Designing a minibinder against lymphocyte antigen 96

The target was lymphocyte antigen 96 from Elopomorpha.

Target sequence: MLCALSVLLLSFTSGFGERRLACSSETGELWYTCNGSGLYYLTFNMEPCLKNKAKGFTLNFTVIPMKKLENINLKIDMWHENQMVRNFLGSYFLGSFCKDKETPDSQVCELIKGESLTDSHYFTTKLYILPKGRYNLTVALSDGTGHEIYSCECTGTIK

Starting binder: MRYRFEILVSDEESRREVKEIIEILKKANSDVEIVREDPGEIEFVTSLSADESKKILSEKYSVKKIESDGDTHLAISKDGGPPSFVKVEEV

Backbone model:
């Protein structure tokens, strides 16, 4: 009884995020789990869902930062069928953002603590260059001092 | 017969590696021609097949051919690093 309660309490600590479905269709499926202190909230979905014949996709998202985002760096690691592969997303998502205070890269950079933004971005991509199968991604955000403030683990299948 | 090779590039290091791969293939077959070069992608055409390209590149790279549902890819890596995917299709 005490051991089970202790495990339950540890599960409610701030280090464990809820698993969410970004999309599911006949062309693919994408799940993600996020964790960290840099954002109060992040959800997203992808349309069309990992469709490798599509010319692009729309990423719809809602974000609430815990403080203004400044000097953010992105690190993306990618696996195909449990083998690490070279990240294909680097040129579509800048390795850093919110660097210029006078000309912000995105409306996300202007949000203050607790402010919510719901928006959409269209990305051109050629997913058909990727072989079908199961993919795992980790996306980590770090601040200007190199401290990781948020991370997401994504699991997707290109069918 | 002609083939189109399409490679996603993620950063300047991967772009330099892709350019090196293309130069190696050009030395082996002068009909290699870059037909598209975008920030995230390089596309070239050649009479070299996936198998011929694998053989040529294997002197410097680790190359695996992946065939699935009629699609052909090459997985190309250097020095035990993570591979990059190349889609190869007949045109």
């Amino acid at each position: 009884m005490l051991c089970a309660l202790s495990v339950l309490l540890l599960s409610f600590t701030s280090g464990f995020g809820e698993r969410r479905l970004a999309c599911s269709s006949e062309t693919g499926e994408l799940w993600y789990t996020c964790n960290g202190s840099g954002l109060y909230y992040l959800t997203f979905n992808m349309e069309p869902c990992l469709k490798n014949k599509a010319k692009g996709f729309t990423l719809n998202f809602t974000v609430i930062p815990m403080k203004k985002l400044e000097n953010i760096n992105l690190k993306i690691d990618m696996w195909h069928e449990n083998q690490m592969v070279r990240n294909f997303l680097g040129s579509y998502f800048l390795g850093s953002f919110c660097k210029d205070k006078e000309t912000p890269d995105s409306q996300v950079c202007e949000l203050i603590k607790g402010e919510s933004l719901t928006d959409s971005h269209y990305f051109t991509t050629k997913l058909y260059i990727l072989p079908k199968g199961r993919y795992n991604l980790t996306v980590a955000l770090s601040d200007g001092t190199g401290h990781e403030i948020y991370s997401c683990e994504c699991t997707g299948t290109i069918k | 017969m002609r083939y189109r090779f399409e490679i996603l590039v993620s950063d300047e290091e991967s772009r330099r590696e892709v350019k090196e791969i293309i130069e190696i293939l050009k030395k082996a077959n002068s009909d290699v021609e870059i037909v598209r070069e975008d920030p995230g992608e390089i596309e070239f055409v050649t009479s070299l097949s996936a198998d011929e390209s694998k053989k040529i590149l294997s002197e410097k790279y680790s190359v695996k051919k992946i065939e699935s549902d009629g699609d052909t890819h090459l997985a190309i890596s250097k020095d035990g690093g993570p591979p990059s995917f190349v889609k190869v299709e007949e045109v």

All the structures and binding outcomes described here were predicted by computation, and none was measured.

The first variant changed the binder's isoleucine 7 to threonine and aspartate 71 to tyrosine. Ile7, on strand 1, only grazed target Ile129, and Asp71, on strand 5, grazed target Lys132. The variant came out behind in the prediction and was dropped. Thr7 stayed peripheral, while Tyr71 lay against target Lys53 and Tyr128. These contacts did not explain the loss.

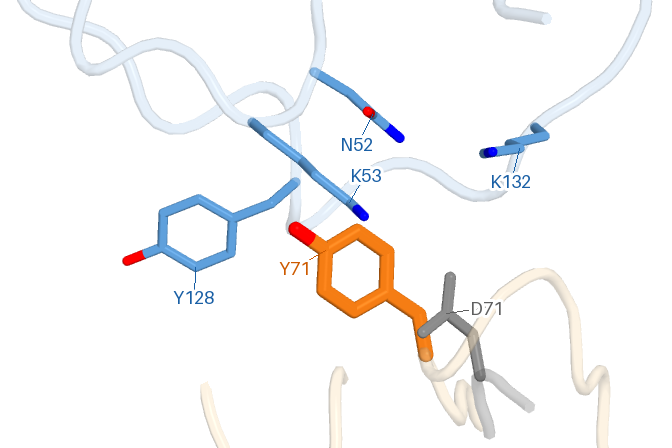
Aspartate 71 to tyrosine, with the old side chain gray, the new one orange, and target Asn52, Lys53, Tyr128 and Lys132 blue. These views use one predicted model apiece and draw its polar contacts as dashes; the description keeps to bonds found in a majority of the models.

Next, glutamate 6 went to isoleucine and proline 82 to phenylalanine. Glu6, on strand 1, had touched target Ile129 and hydrogen-bonded to Tyr128, and Pro82, in a loop, had rested on target Met84 and Val85. The modelled interface deteriorated sharply. Ile6 kept the packing without the hydrogen bond, and Phe82 traded target Val85 for Arg86. The missing bond or a bulky ring in the loop may have been responsible.

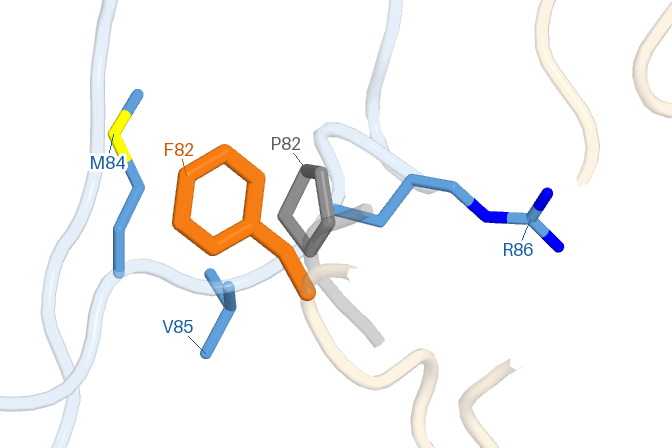
Proline 82 to phenylalanine, beside target Met84, Val85 and Arg86.

Serine 14 to methionine, in helix 1, was paired with glycine 40 to glutamine, in a loop. Ser14 had contacted target Arg86, and Gly40 had scarcely reached target Tyr92. The pair was predicted to improve binding, and this became the best design so far. Met14 stayed on Arg86, while Gln40 packed against Tyr92 and hydrogen-bonded to target Thr124. Binder His73 also gained a bond to the backbone of target Leu130. Glutamine's reach and polar tip offered a plausible reason, although neither change was tested alone.

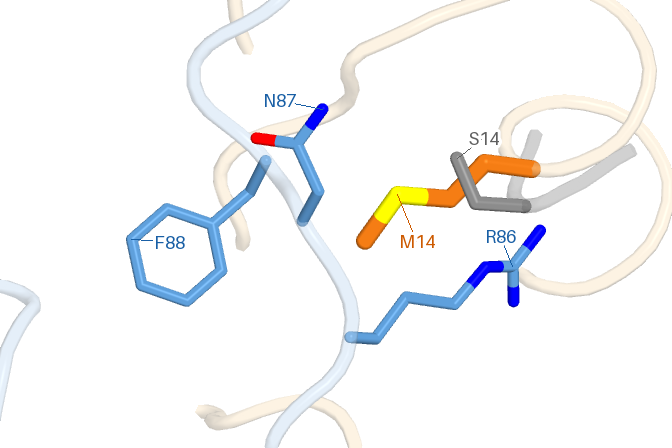
Serine 14 to methionine, near target Arg86, Asn87 and Phe88.

On that background, histidine 73 was changed to arginine and serine 84 to glutamate. His73, on strand 5, had hydrogen-bonded to the target backbone at Ile129 and Leu130 and lain against Leu130 and Pro131. Ser84, on strand 6, had brushed target Arg86. The result was inferior by the score. Arg73 kept those bonds and added one to the backbone of target Tyr128, and Glu84 formed a salt bridge with Arg86. The contacts gave no clear reason, though immobilizing and dehydrating long charged side chains can be costly.

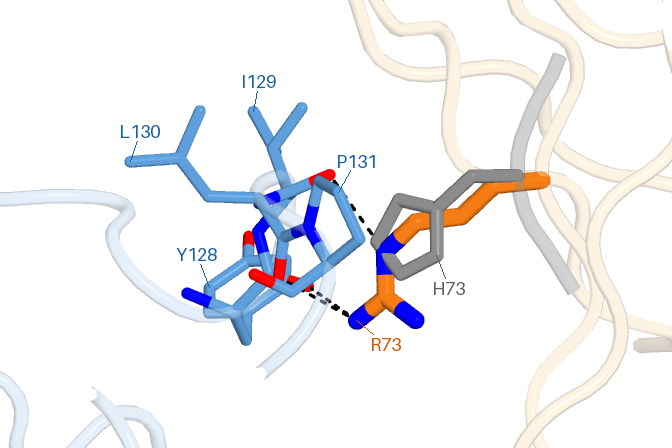
Histidine 73 to arginine, along target Tyr128 through Pro131.

Another variant took glutamate 6 to tryptophan and histidine 73 to leucine, replacing the residues bonded to the target's Tyr128 side chain and the neighboring backbone. It was much less likely to bind, by the model. Trp6 still lay on target Tyr128 and Ile129, but Leu73 hardly met the target, and both positions lost their hydrogen bonds. Leucine's side chain has no polar group to offer a backbone, which probably contributed.

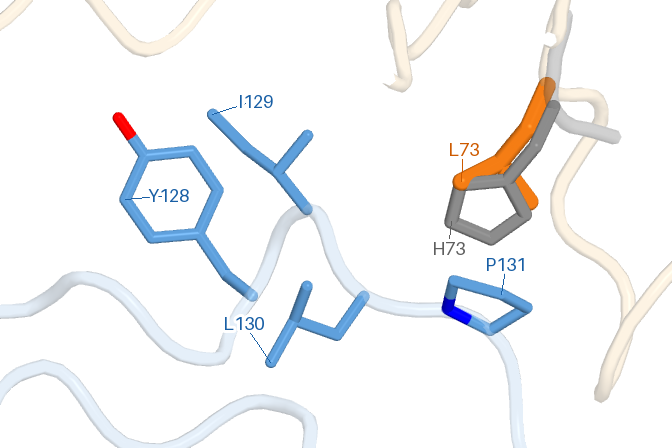
Histidine 73 to leucine, with target Ile129, Leu130 and Pro131.

Glutamate 41 to isoleucine came with phenylalanine 85 to valine. Glu41, on strand 3, had formed a salt bridge with target Lys126, and Phe85, on strand 6, had nestled among target His80, Val85 and Pro131. This variant fell far behind the best design so far in the prediction. Ile41 touched target Lys126 and Ile129, but the salt bridge disappeared, as did one from binder Glu43. The new valine fell short of His80. Lost charge pairing and lost aromatic bulk were both likely costs.

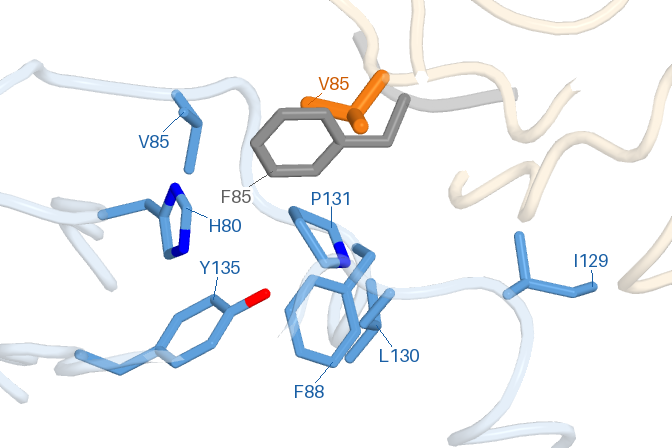
Phenylalanine 85 to valine, among target residues including His80, Val85 and Pro131.

Then valine 9 became threonine and glutamate 17 became aspartate. The loop backbone at Val9 had hydrogen-bonded to target Ser91, and Glu17, in helix 1, had paired with target Arg86. Predicted binding was essentially unchanged, and the changes were not kept. Thr9 lost the backbone bond, but Asp17 preserved the salt bridge, suggesting that a shorter acid could serve here.

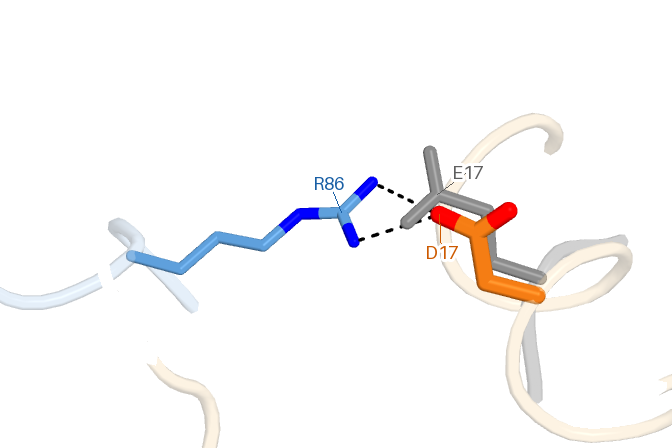
Glutamate 17 to aspartate, opposite target Arg86.

Serine 10 to asparagine was combined with glutamate 41 to arginine. Ser10, in a loop, had touched target Phe88 and bonded to the backbone of Asn87, while Glu41 had paired with target Lys126. The modelled interface deteriorated. Asn10 reproduced serine's contacts, but Arg41 put a positive charge beside Lys126, which also lost its bridge to binder Glu43. Repulsion seemed the likeliest cause, apparently not offset by a new bridge from binder Asp71 to target Lys53.

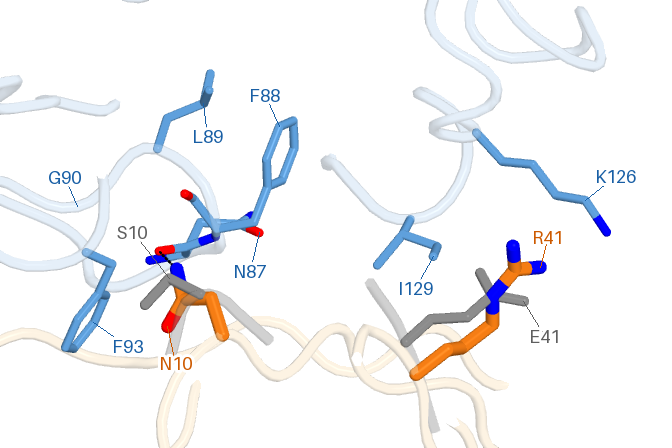
Serine 10 to asparagine and glutamate 41 to arginine, with target Asn87, Phe88 and Lys126.

The next changes were glutamine 40 to phenylalanine and histidine 73 to tyrosine. Gln40 had engaged target Tyr92 and Thr124, and His73 the target stretch from Ile129 to Pro131. By the score, the variant was far inferior. Phe40 retained Tyr92 but could not bond to Thr124. Tyr73 bonded to the target backbone at Tyr128 and Leu130, leaving that of Ile129, and binder Ser10 lost its bond to target Asn87. The larger rings may have disturbed the polar contacts.

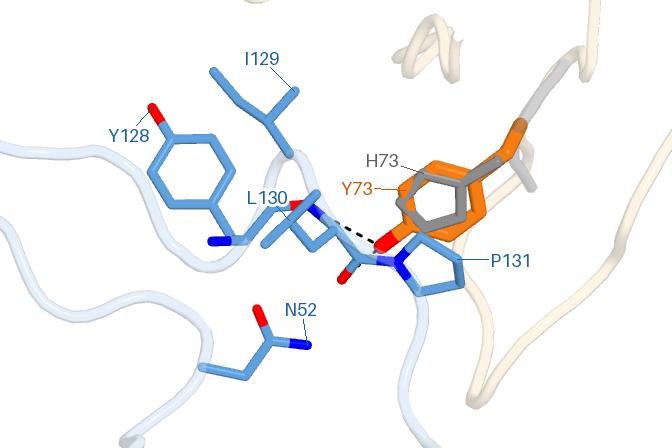
Histidine 73 to tyrosine, near target Asn52 and Tyr128 through Pro131.

Glutamine 40 to leucine was then tried with serine 84 to aspartate. The glutamine had bonded to target Thr124, and the serine had only skimmed target Arg86. Together the changes were predicted to impair binding severely. Leu40 stayed against target Tyr92 without the Thr124 bond, and Asp84 formed a salt bridge with Arg86. Losing the amide may have hurt, and an acid at position 84 again brought no evident benefit.

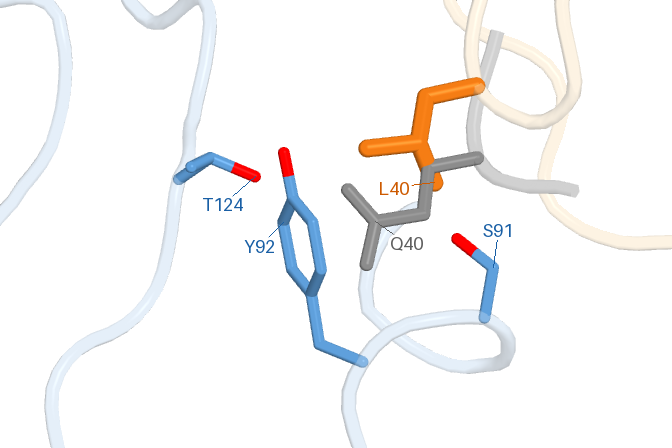
Glutamine 40 to leucine, beside target Ser91, Tyr92 and Thr124.

A further variant changed glutamate 6 to aspartate and proline 82 to serine. Glu6 had contacted target Tyr128 and Ile129, and Pro82 had spanned target Met84, Val85 and Arg86. It came out about level in the prediction and was not carried forward. Asp6 kept only Ile129, Ser82 held on to Met84 and Val85, and binder Glu41 picked up target Ile129. The hydrogen bond to Tyr128 therefore looked dispensable, weakening it as an explanation for earlier losses.

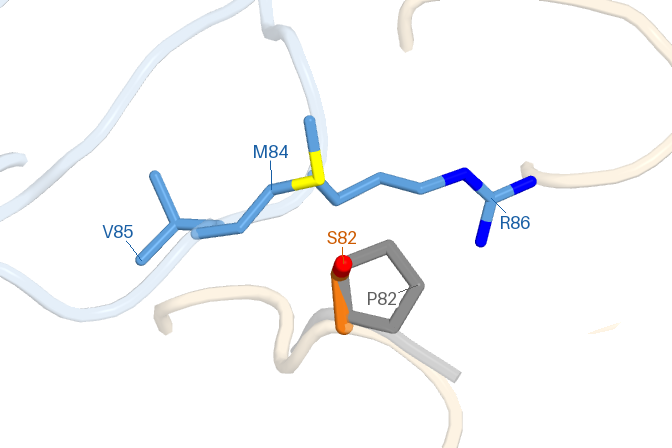
Proline 82 to serine, with target Met84, Val85 and Arg86.

Glutamine 40 to alanine was coupled with phenylalanine 85 to leucine. Gln40 had reached target Tyr92 and Thr124, and Phe85 target His80, Val85 and Pro131. By the model, this variant was less likely to bind. The smaller residues gave up Thr124 and His80 while keeping their other partners, and binder His73 lost its bond to target Leu130. Both positions plausibly needed the reach they had before.

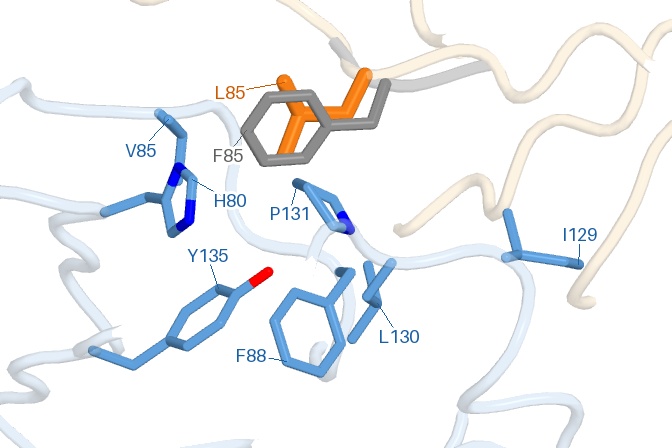
Phenylalanine 85 to leucine, with surrounding target residues including His80, Val85 and Pro131.

Next came glutamate 6 to leucine and proline 83 to alanine. Glu6 had lain on target Tyr128 and Ile129. Pro83, on strand 6, had touched target Val85 and bonded backbone to backbone with Arg86. The modelled interface improved, making this the best design so far. Leu6 kept both packing partners, while Ala83 contacted target Gln83, retained the Arg86 bond and added a backbone bond with target Met84. Unlike proline, alanine has a backbone NH to donate, so extended strand pairing was a likely reason. Leucine's share was uncertain, since isoleucine and tryptophan had made the same contacts in poorly performing pairs.

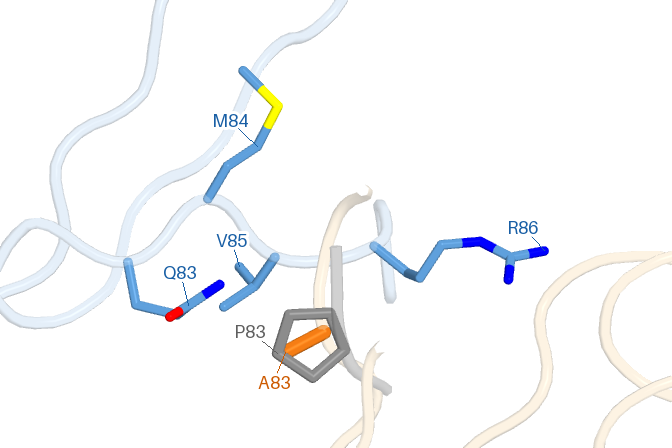
Proline 83 to alanine, alongside target Gln83 through Arg86.

From that design, leucine 6 went to proline and histidine 73 to asparagine. Leu6 had covered target Tyr128 and Ile129, and His73 had bonded to the Ile129 backbone while touching target Leu130 and Pro131. The prediction put this variant far behind. The binder shifted on the target, with Pro6 now also reaching target Asn87 and Lys126, and Asn73 keeping only Pro131. Binder Leu8 lost its hold on target Phe88, Ile129 and Leu130. Proline may have distorted strand 1, and asparagine may have been too small to replace the ring.

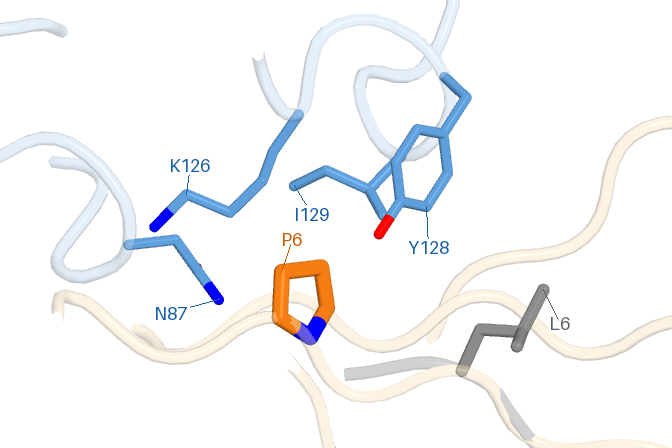
Leucine 6 to proline, with the old binder laid onto the new pose near target Asn87, Lys126, Tyr128 and Ile129.

Aspartate 71 to glutamate was tested with proline 82 to tryptophan. Asp71 had been at the fringe of target Lys132, and Pro82 had sat against target Met84, Val85 and Arg86. The changes were predicted to impair binding greatly. Glu71 remained marginal, and Trp82 merely brushed Arg86. Binder Leu6, Leu8 and Ser10 also lost contacts. As with phenylalanine, a large ring seemed not to fit where serine had been tolerated.

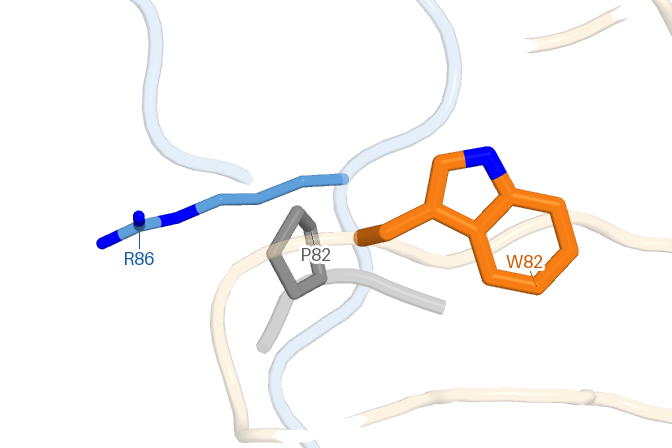
Proline 82 to tryptophan, with the old binder laid onto the new pose near target Arg86.

The best design overall carried serine 14 to methionine, glycine 40 to glutamine, glutamate 6 to leucine and proline 83 to alanine. It was far superior to the start by the score, and its interface was predicted with confidence.

Final binder: MRYRFLILVSDEEMRREVKEIIEILKKANSDVEIVREDPQEIEFVTSLSADESKKILSEKYSVKKIESDGDTHLAISKDGGPASFVKVEEV

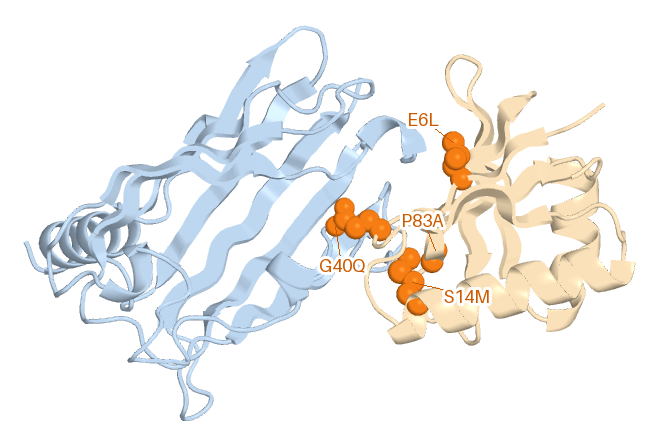
The final complex, with the target pale blue, the binder pale orange and the side chains that differ from the start as orange spheres.

Because the changes came in pairs, preferences at single positions remained inferences. Along target Met84 to Arg86, the predictions favored a binder strand able to pair backbones, with alanine at 83 and a compact residue at 82. Target Arg86 was also met by methionine at 14 and an acid at 17. Around target Tyr128 to Pro131, they favored leucines at 6 and 8, histidine at 73 bonding to the backbone, and phenylalanine at 85 reaching across to target His80. They also favored glutamine at 40 for target Tyr92 and Thr124, and glutamate at 41 opposite target Lys126.

The predictions went against variants with large aromatics at 82, smaller side chains at 85, nonpolar replacements at 40 or 41, a positive charge facing target Lys126, proline at 6, or any tested substitute for binder His73. Extra salt bridges from position 84 were not enough to improve predicted binding.